The target is a response regulator from Pseudomonas. Its site is a largely hydrophobic patch of helical surface, bordered by loops and several acidic residues.

Target sequence: MNNKTQSAIQTILVVEDEPAIRVMIETMLEDLPVAVTLVATADEGFQALHSQTWRLIITDVQTPGRSNGIELARAALAHLPVVQVIVMSGYHNAMGLPLPAGASFLSKPWSLEEFYELVKFHLST

The binder is a 115-residue nanobody (VHH) with the starting sequence: QLQLVESGGGLVQAGGSMRLSCAASRNLINVVTGWHRQAPGKQRELVAKIALRITSYADSVKGRFTISRDNTKNTVYLQMNSLKVEDTAVYYCAALDSDTYELYWGQGTQVTVSS

Predicted complex (target, then binder):
Amino acid sequence: MNNKTQSAIQTILVVEDEPAIRVMIETMLEDLPVAVTLVATADEGFQALHSQTWRLIITDVQTPGRSNGIELARAALAHLPVVQVIVMSGYHNAMGLPLPAGASFLSKPWSLEEFYELVKFHLST
Amino acid sequence: QLQLVESGGGLVQAGGSMRLSCAASRNLINVVTGWHRQAPGKQRELVAKIALRITSYADSVKGRFTISRDNTKNTVYLQMNSLKVEDTAVYYCAALDSDTYELYWGQGTQVTVSS
């Protein structure tokens, strides 16, 4: 299989403005064959979306700036049809969010194991 | 709410080894733990961290230092081998609770490497 004959580094975009959560995510992804880009805002996420392709996008719903993570998730799924998306939200942000097909939802606070297994699931899909 | 007590520091000759311990007041299953160090006149820097079974290291210590954790004793270890004078610093245990996002620090332990 031509698409399986090279070692591939899978690219992950992380959109999260809370430093503690960025540290947790960075640590949990350390043993995976991935290249991780962390940005603080969905606005920066949109810039990154236009600069390269992504295998997985992990985004908070609310970040500083004009855009939010739901808008980012929708744009990513419309432009990158093989992309996977995890949307993270706090307690109040979880209510009634309409997620597009191909996105999964992760409530904060999440356990380290829960996060790790969800990422591996999406990277295998 | 999470207390950290470091031990094991002291004076060691260059090329020697030392093990630091950090005892936590509760289990560390859902906690990112690690070691930072601060040399005189320098900023505090990450040395190593561990969560579940996943470890990472600063480039300056790779191959010489090993972080490990004993969850039955709620204790994090830093095994430091092939020590160099530039490893001289105060070493701090740190813990980040994934449930609360709170960061906790120990009081630090001095490591002095003499030539």
């Amino acid at each position: 299989m031509n698409n399986k004959t090279q070692s591939a580094i899978q690219t992950i975009l992380v959109v999260e403005d809370e430093p503690a959560i960025r540290v947790m995510i960075e640590t949990m992804l350390e043993d995976l064959p991935v290249a991780v880009t962390l940005v603080a805002t969905a606005d920066e996420g949109f810039q990154a979306l236009h600069s390269q392709t992504w295998r997985l996008i992990i985004t908070d719903v609310q970040t500083p700036g004009r855009s939010n993570g739901i808008e980012l998730a929708r744009a990513a799924l419309a432009h990158l049809p093989v992309v996977q998306v995890i949307v993270m939200s706090g307690y109040h942000n979880a209510m009634g969010l309409p997620l597009p097909a191909g996105a999964s939802f992760l409530s904060k606070p999440w356990s380290l194991e829960e996060f790790y297994e969800l990422v591996k699931f999406h990277l295998s899909t | 709410q999470l207390q950290l007590v470091e031990s094991g520091g002291g004076l060691v000759q260059a090329g020697g080894s030392m093990r630091l311990s950090c005892a936590a007041s509760r289990n560390l299953i859902n906690v990112v733990t690690g070691w930072h160090r601060q040399a005189p006149g320098k900023q505090r820097e990450l040395v190593a961290k561990i969560a579940l079974r996943i470890t990472s290291y600063a480039d300056s210590v790779k191959g010489r230092f090993t972080i490990s954790r004993d969850n039955t004793k709620n204790t994090v270890y830093l095994q430091m081998n092939s020590l160099k004078v530039e490893d001289t610093a105060v070493y701090y245990c740190a813990a980040l609770d994934s449930d609360t996002y709170e960061l906790y620090w120990g009081q630090g332990t001095q490591v002095t490497v003499s030539s």

Residues are numbered sequentially along each chain, without an antibody numbering scheme. All structures are computed models of the complex, and the outcomes are predictions drawn from them, not measurements.

On the target, one helix presents Ala20, Ile21, Val23, Met24, Thr27, Met28 and Glu30, with Glu18 and Asp31 in flanking loops. The loop from Lys108 to Ser111 leads into a second helix bearing Leu112, Glu113 and Tyr116. The starting binder meets this surface with Asn30 and Val32 of CDR1, Lys49, Leu52, Ile54 and Ser56 of CDR2, and Leu96, Ser98 and Tyr101 of CDR3. Each variant makes one change to the incumbent, the best binder so far, and is compared with it.

Ile54Leu, in CDR2, gives much lower predicted affinity. Ile54 lies against target Met28, Asp31 and Tyr116, whereas the leucine variant cannot be placed on the target with confidence. The two side chains match in size and hydrophobicity, so the position of the branch may be what matters.

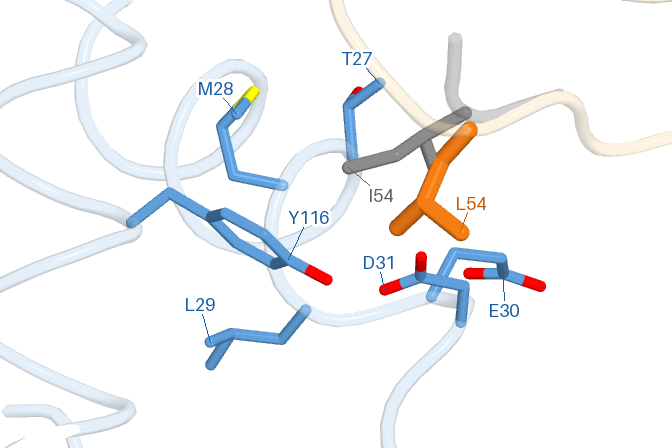
Ile54Leu is laid onto the incumbent's pose near target Met28, Asp31 and Tyr116, with the old side chain gray, the new one orange and target residues blue. In every panel, a dashed line is a polar contact in that particular model; the text counts only contacts that most of the models share.

With Leu52Pro, also in CDR2, predicted affinity is far lower. Leu52 bridges the two target helices through Met28, Leu112 and Glu113, and no reliable complex emerges with proline. Its shorter reach and constrained backbone could both remove that bridge and distort the loop.

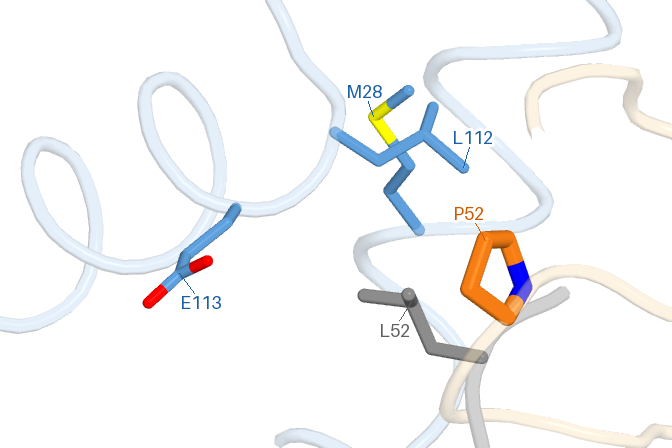
Leu52Pro is shown with target Met28, Leu112 and Glu113.

Ala51Asp lowers predicted affinity sharply. This CDR2 alanine only grazes target Thr27, Met28 and Leu112, and the variant's binding mode is uncertain. A carboxylate here would probably lose water in mostly nonpolar surroundings without gaining a compensating partner.

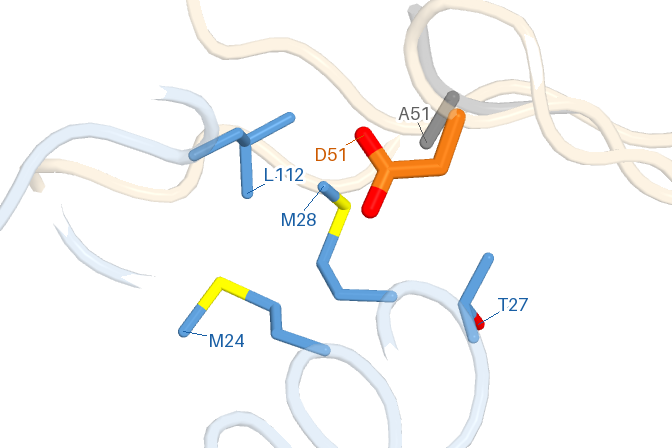
Ala51Asp is overlaid on the incumbent's pose beside target Met24, Thr27, Met28 and Leu112.

In CDR3, Leu96Phe yields much lower predicted affinity. Leucine rests on target Ala20, Val23 and Met24, while phenylalanine leaves no dependable model of the interface. The rigid ring may be too large for a position so close to the helix.

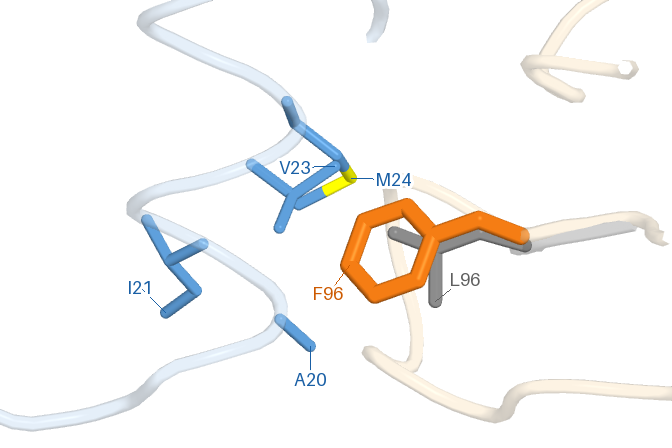
Leu96Phe is superimposed on the incumbent's pose near target Ala20, Val23 and Met24.

For Val32Met, in CDR1, predicted affinity is lower. Valine contacts target Met24, Thr27 and Leu112; methionine keeps Met24 and Thr27 but trades Leu112 for Val23. Binder Leu96 also loses target Val23, and binder Tyr101 loses target Met24, suggesting that the longer side chain competes with its own neighbors for the helix.

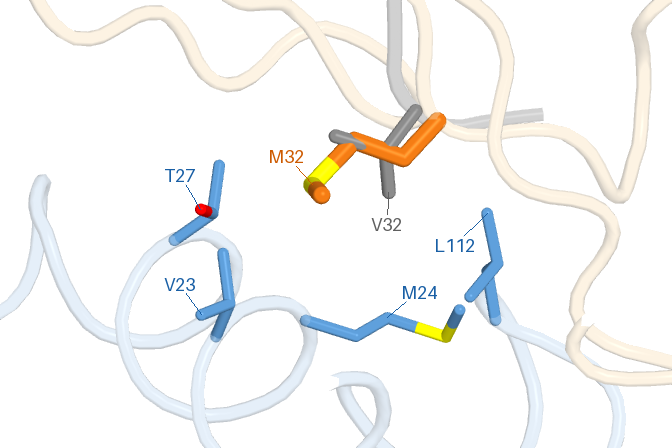
Val32Met appears with target Val23, Met24, Thr27 and Leu112.

Val32Tyr, at the same position, makes predicted affinity far lower. No well-defined arrangement replaces valine's packing against target Met24, Thr27 and Leu112. A phenolic ring probably needs more room than the center of this interface offers.

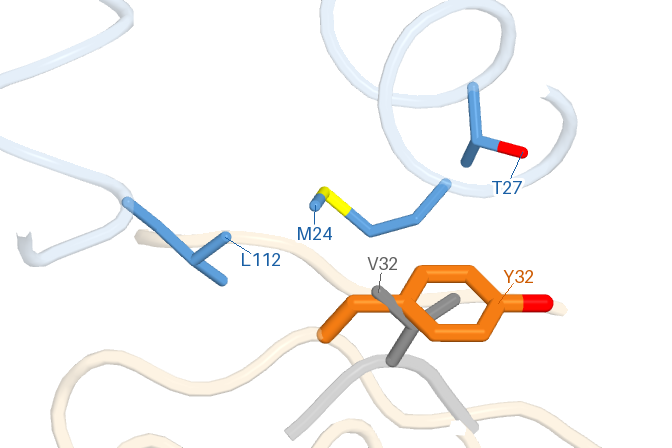
Val32Tyr is drawn beside target Met24, Thr27 and Leu112.

Tyr101Phe, in CDR3, results in much lower predicted affinity. The tyrosine covers target Ala20, Ile21 and Met24, and removing only its hydroxyl leaves the binder without a confident placement. The contacts do not explain this, as they include no hydrogen bond from that hydroxyl to the target.

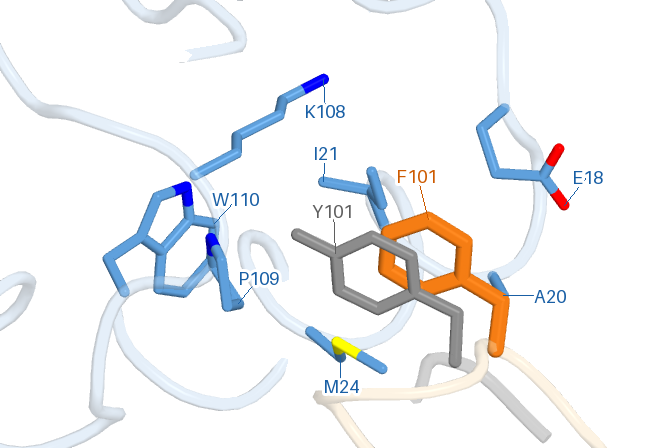
Tyr101Phe is shown among target residues including Glu18, Ala20, Ile21, Met24 and Lys108.

The Ile54Ser variant has lower predicted affinity. Its position on the target is unresolved, so new contacts cannot be assigned. Small, polar serine presumably cannot supply the nonpolar surface that isoleucine sets against target Met28 and Tyr116, although why it costs less than leucine is unclear.

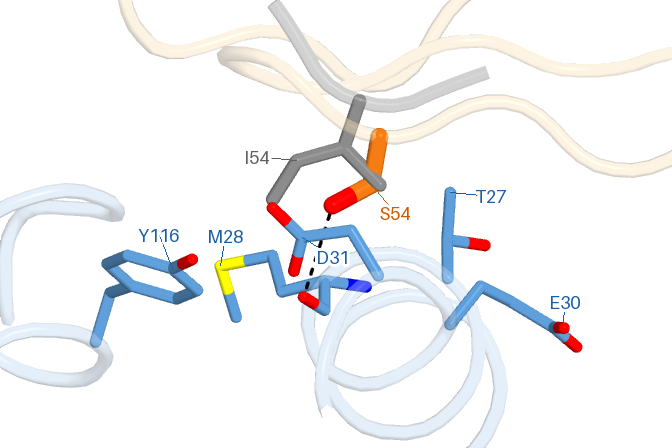
Ile54Ser appears near target Met28, Asp31 and Tyr116.

Lys49Ala, in CDR2, lowers predicted affinity. Lysine both lies against target Thr27 and forms a hydrogen bond with it, whereas alanine scarcely reaches that residue. The loss of this combined polar and packing interaction is the likely cost.

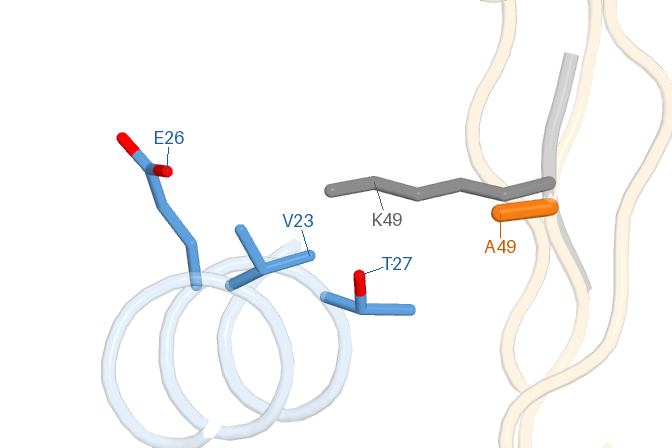
Lys49Ala is drawn with target Val23, Glu26 and Thr27.

With Ala51Leu, predicted affinity is much lower. Alanine's marginal contact with target Thr27, Met28 and Leu112 gives way to an uncertain complex. Since nonpolar leucine and charged aspartate fare alike, limited space is a simpler explanation than charge alone.

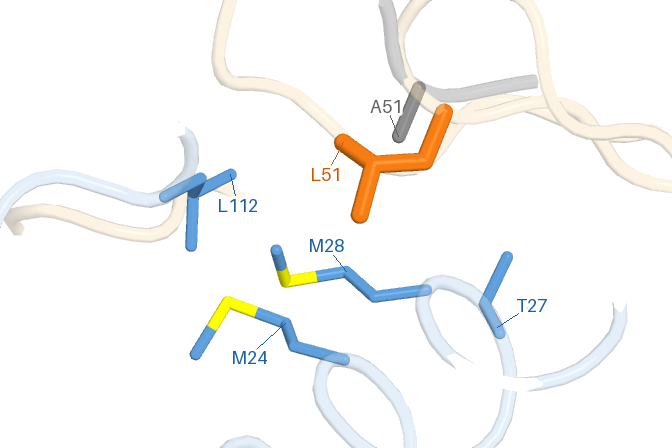
Ala51Leu is shown beside target Met24, Thr27, Met28 and Leu112.

Tyr101Val gives lower predicted affinity. Valine retains target Ala20 and Ile21 and adds Glu18, but no longer reaches Met24, which may account for the decline. Lost ring packing cannot be the whole story at this position, because phenylalanine keeps the ring and fares worse.

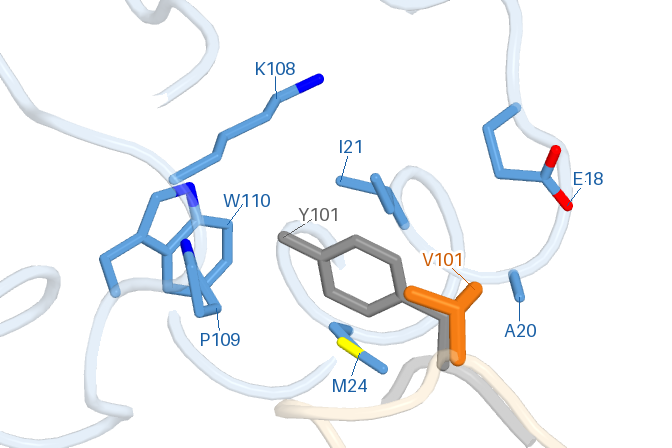
Tyr101Val appears with target residues including Glu18, Ala20, Ile21 and Met24.

In CDR1, Asn30Leu leaves predicted affinity far lower. Asparagine touches target Ser111 and hydrogen-bonds to the backbone of Leu112, at the start of the second helix. The leucine side chain cannot make that bond, which may be why the variant has no dependable docking geometry.

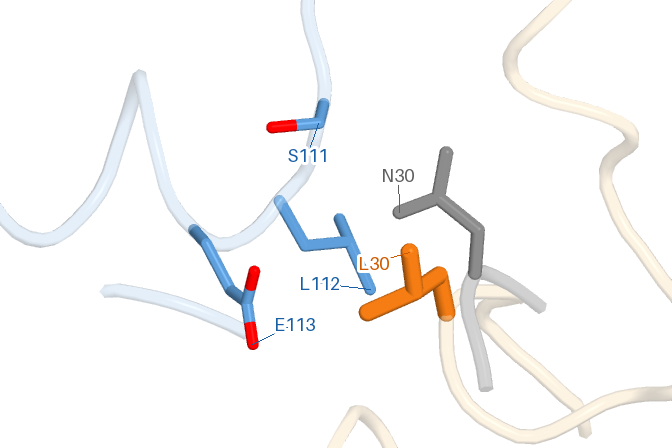
Asn30Leu is drawn next to target Ser111, Leu112 and Glu113.

Ile54His produces much lower predicted affinity. Isoleucine's fit against target Met28, Asp31 and Tyr116 is again replaced by an unresolved interface. The flat, polar imidazole seems a poor substitute, consistent with a preference for isoleucine's particular aliphatic shape.

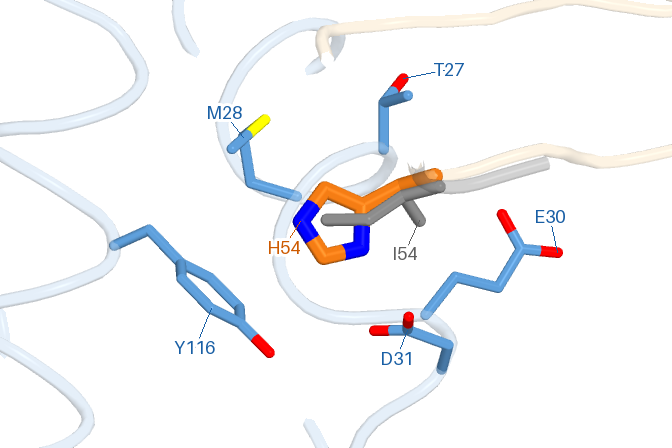
Ile54His is shown with target Met28, Asp31 and Tyr116.

For Ser98Trp, in CDR3, predicted affinity is sharply lower. Serine already reaches target Met24 and Leu112, and the tryptophan variant cannot be reliably positioned. Although these neighbors are hydrophobic, there is probably no room for an indole between them.

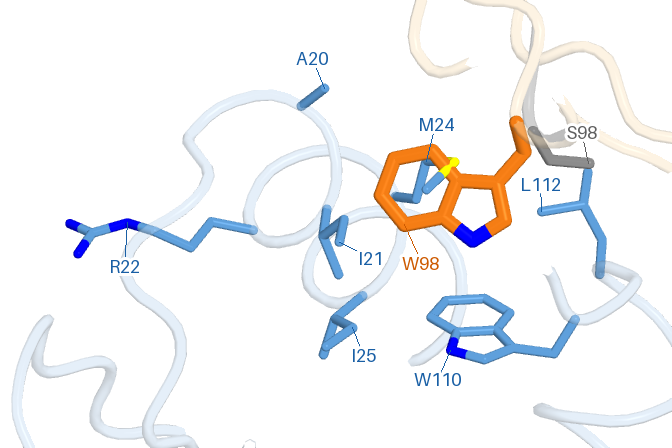
Ser98Trp is laid onto the incumbent's pose near target Ile21, Met24, Trp110 and Leu112.

Val32Ile gives higher predicted affinity, and this variant replaces the starting design as the incumbent. Isoleucine contacts the same target residues as valine: Met24, Thr27 and Leu112. One extra carbon on a side chain that is still beta-branched plausibly fills the space better, without the length of methionine or the bulk of tyrosine.

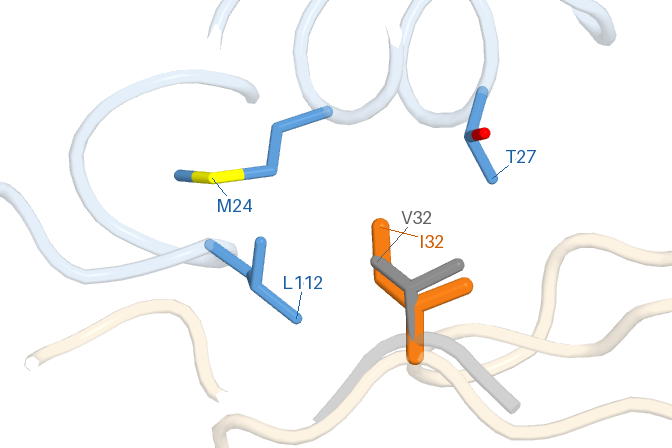
Val32Ile appears beside target Met24, Thr27 and Leu112.

With Val31Met added in CDR1, predicted affinity is higher, and the new incumbent carries both changes. Valine and methionine alike only brush target Leu112. Elsewhere, binder Lys49 gains a salt bridge to target Glu30, while binder Ile32 loses its contact with Leu112. The benefit may therefore be indirect, through a small shift in the loop or in how the binder sits.

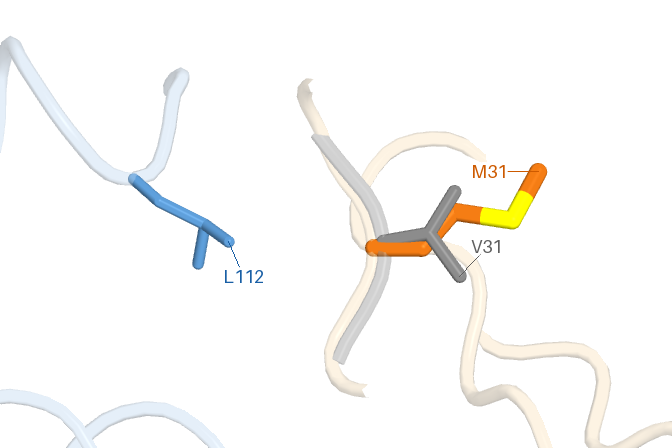
Val31Met is drawn with target Leu112.

Tyr101Trp, made on this incumbent, has much lower predicted affinity. Tyrosine still lies across target Ala20, Ile21 and Met24, whereas tryptophan yields no trustworthy pose. The larger ring may not fit, and it also lacks the tyrosine hydroxyl.

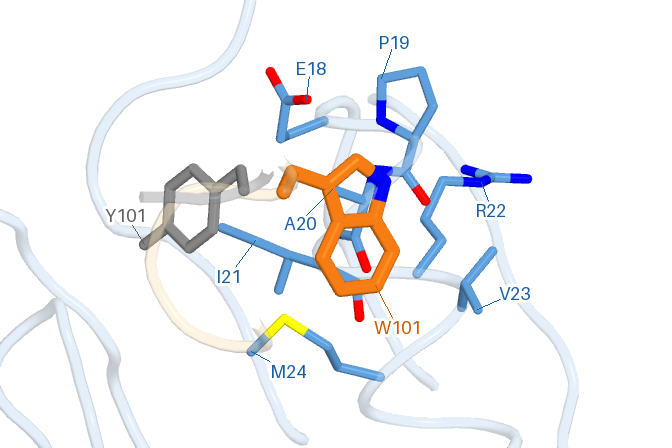
Tyr101Trp is overlaid on the incumbent's pose near target Ala20, Ile21 and Met24.

Tyr101Phe, now in the Val31Met + Val32Ile background, again makes predicted affinity far lower. As before, tyrosine's packing with target Ala20, Ile21 and Met24 gives way to an uncertain complex. The repetition suggests that the hydroxyl matters, though its role remains unexplained.

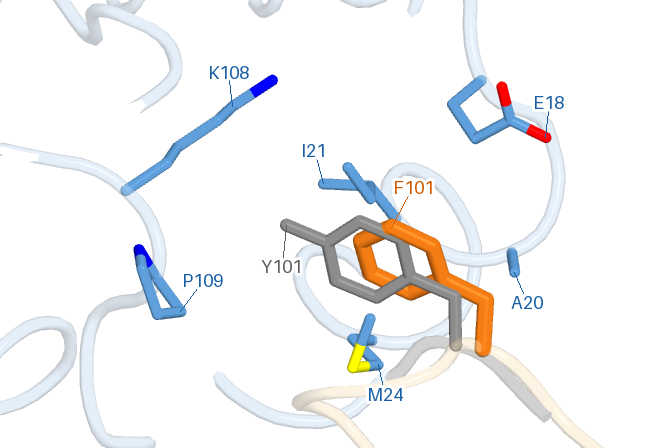
Tyr101Phe is shown with target Glu18, Ala20, Ile21, Met24, Lys108 and Pro109.

The best design overall is Val31Met + Val32Ile, with a confidently modeled interface and much higher predicted affinity than the starting binder.

Final sequence: QLQLVESGGGLVQAGGSMRLSCAASRNLINMITGWHRQAPGKQRELVAKIALRITSYADSVKGRFTISRDNTKNTVYLQMNSLKVEDTAVYYCAALDSDTYELYWGQGTQVTVSS

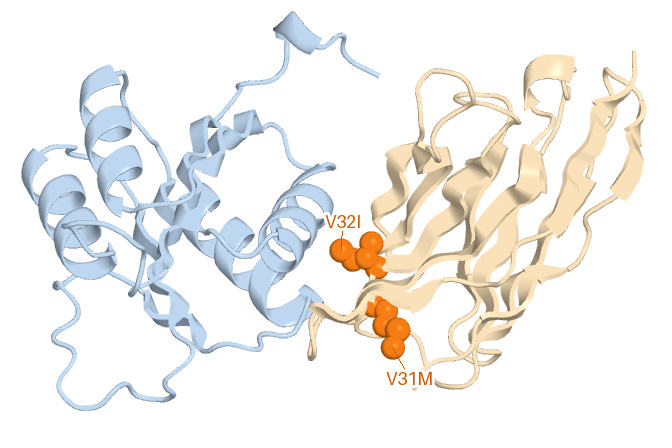
The whole final complex is shown with the target pale blue, the binder pale orange and the side chains changed by Val31Met + Val32Ile as orange spheres.

For this target, the predictions favor closely fitted aliphatic side chains over the patch around Met24, Thr27, Met28 and Leu112. Isoleucine is the best residue tried at binder position 32, against target Met24 and Thr27, and at position 54, against Met28, Asp31 and Tyr116. Binder Leu52 spans the two helices, and Leu96 covers target Ala20 and Val23. Position 101 favors tyrosine over phenylalanine, tryptophan or valine. Methionine is preferred to valine at position 31, despite making little direct contact.

The models also favor polar partners beside this patch. In the final design, binder Lys49 hydrogen-bonds to target Thr27 and pairs with Glu30, which also forms a hydrogen bond with binder Ser56, a position left unvaried. Asparagine is preferred to leucine at binder position 30, although its initial backbone hydrogen bond is not among the final contacts.

The predictions favor keeping binder Ala51 and Ser98 small, and disfavor aromatic bulk at positions 32 and 96, proline at 52 and truncation of Lys49. Added hydrophobic surface alone is not enough: side-chain shape appears to matter so much here that even conservative exchanges such as Ile54Leu and Tyr101Phe greatly lower predicted affinity.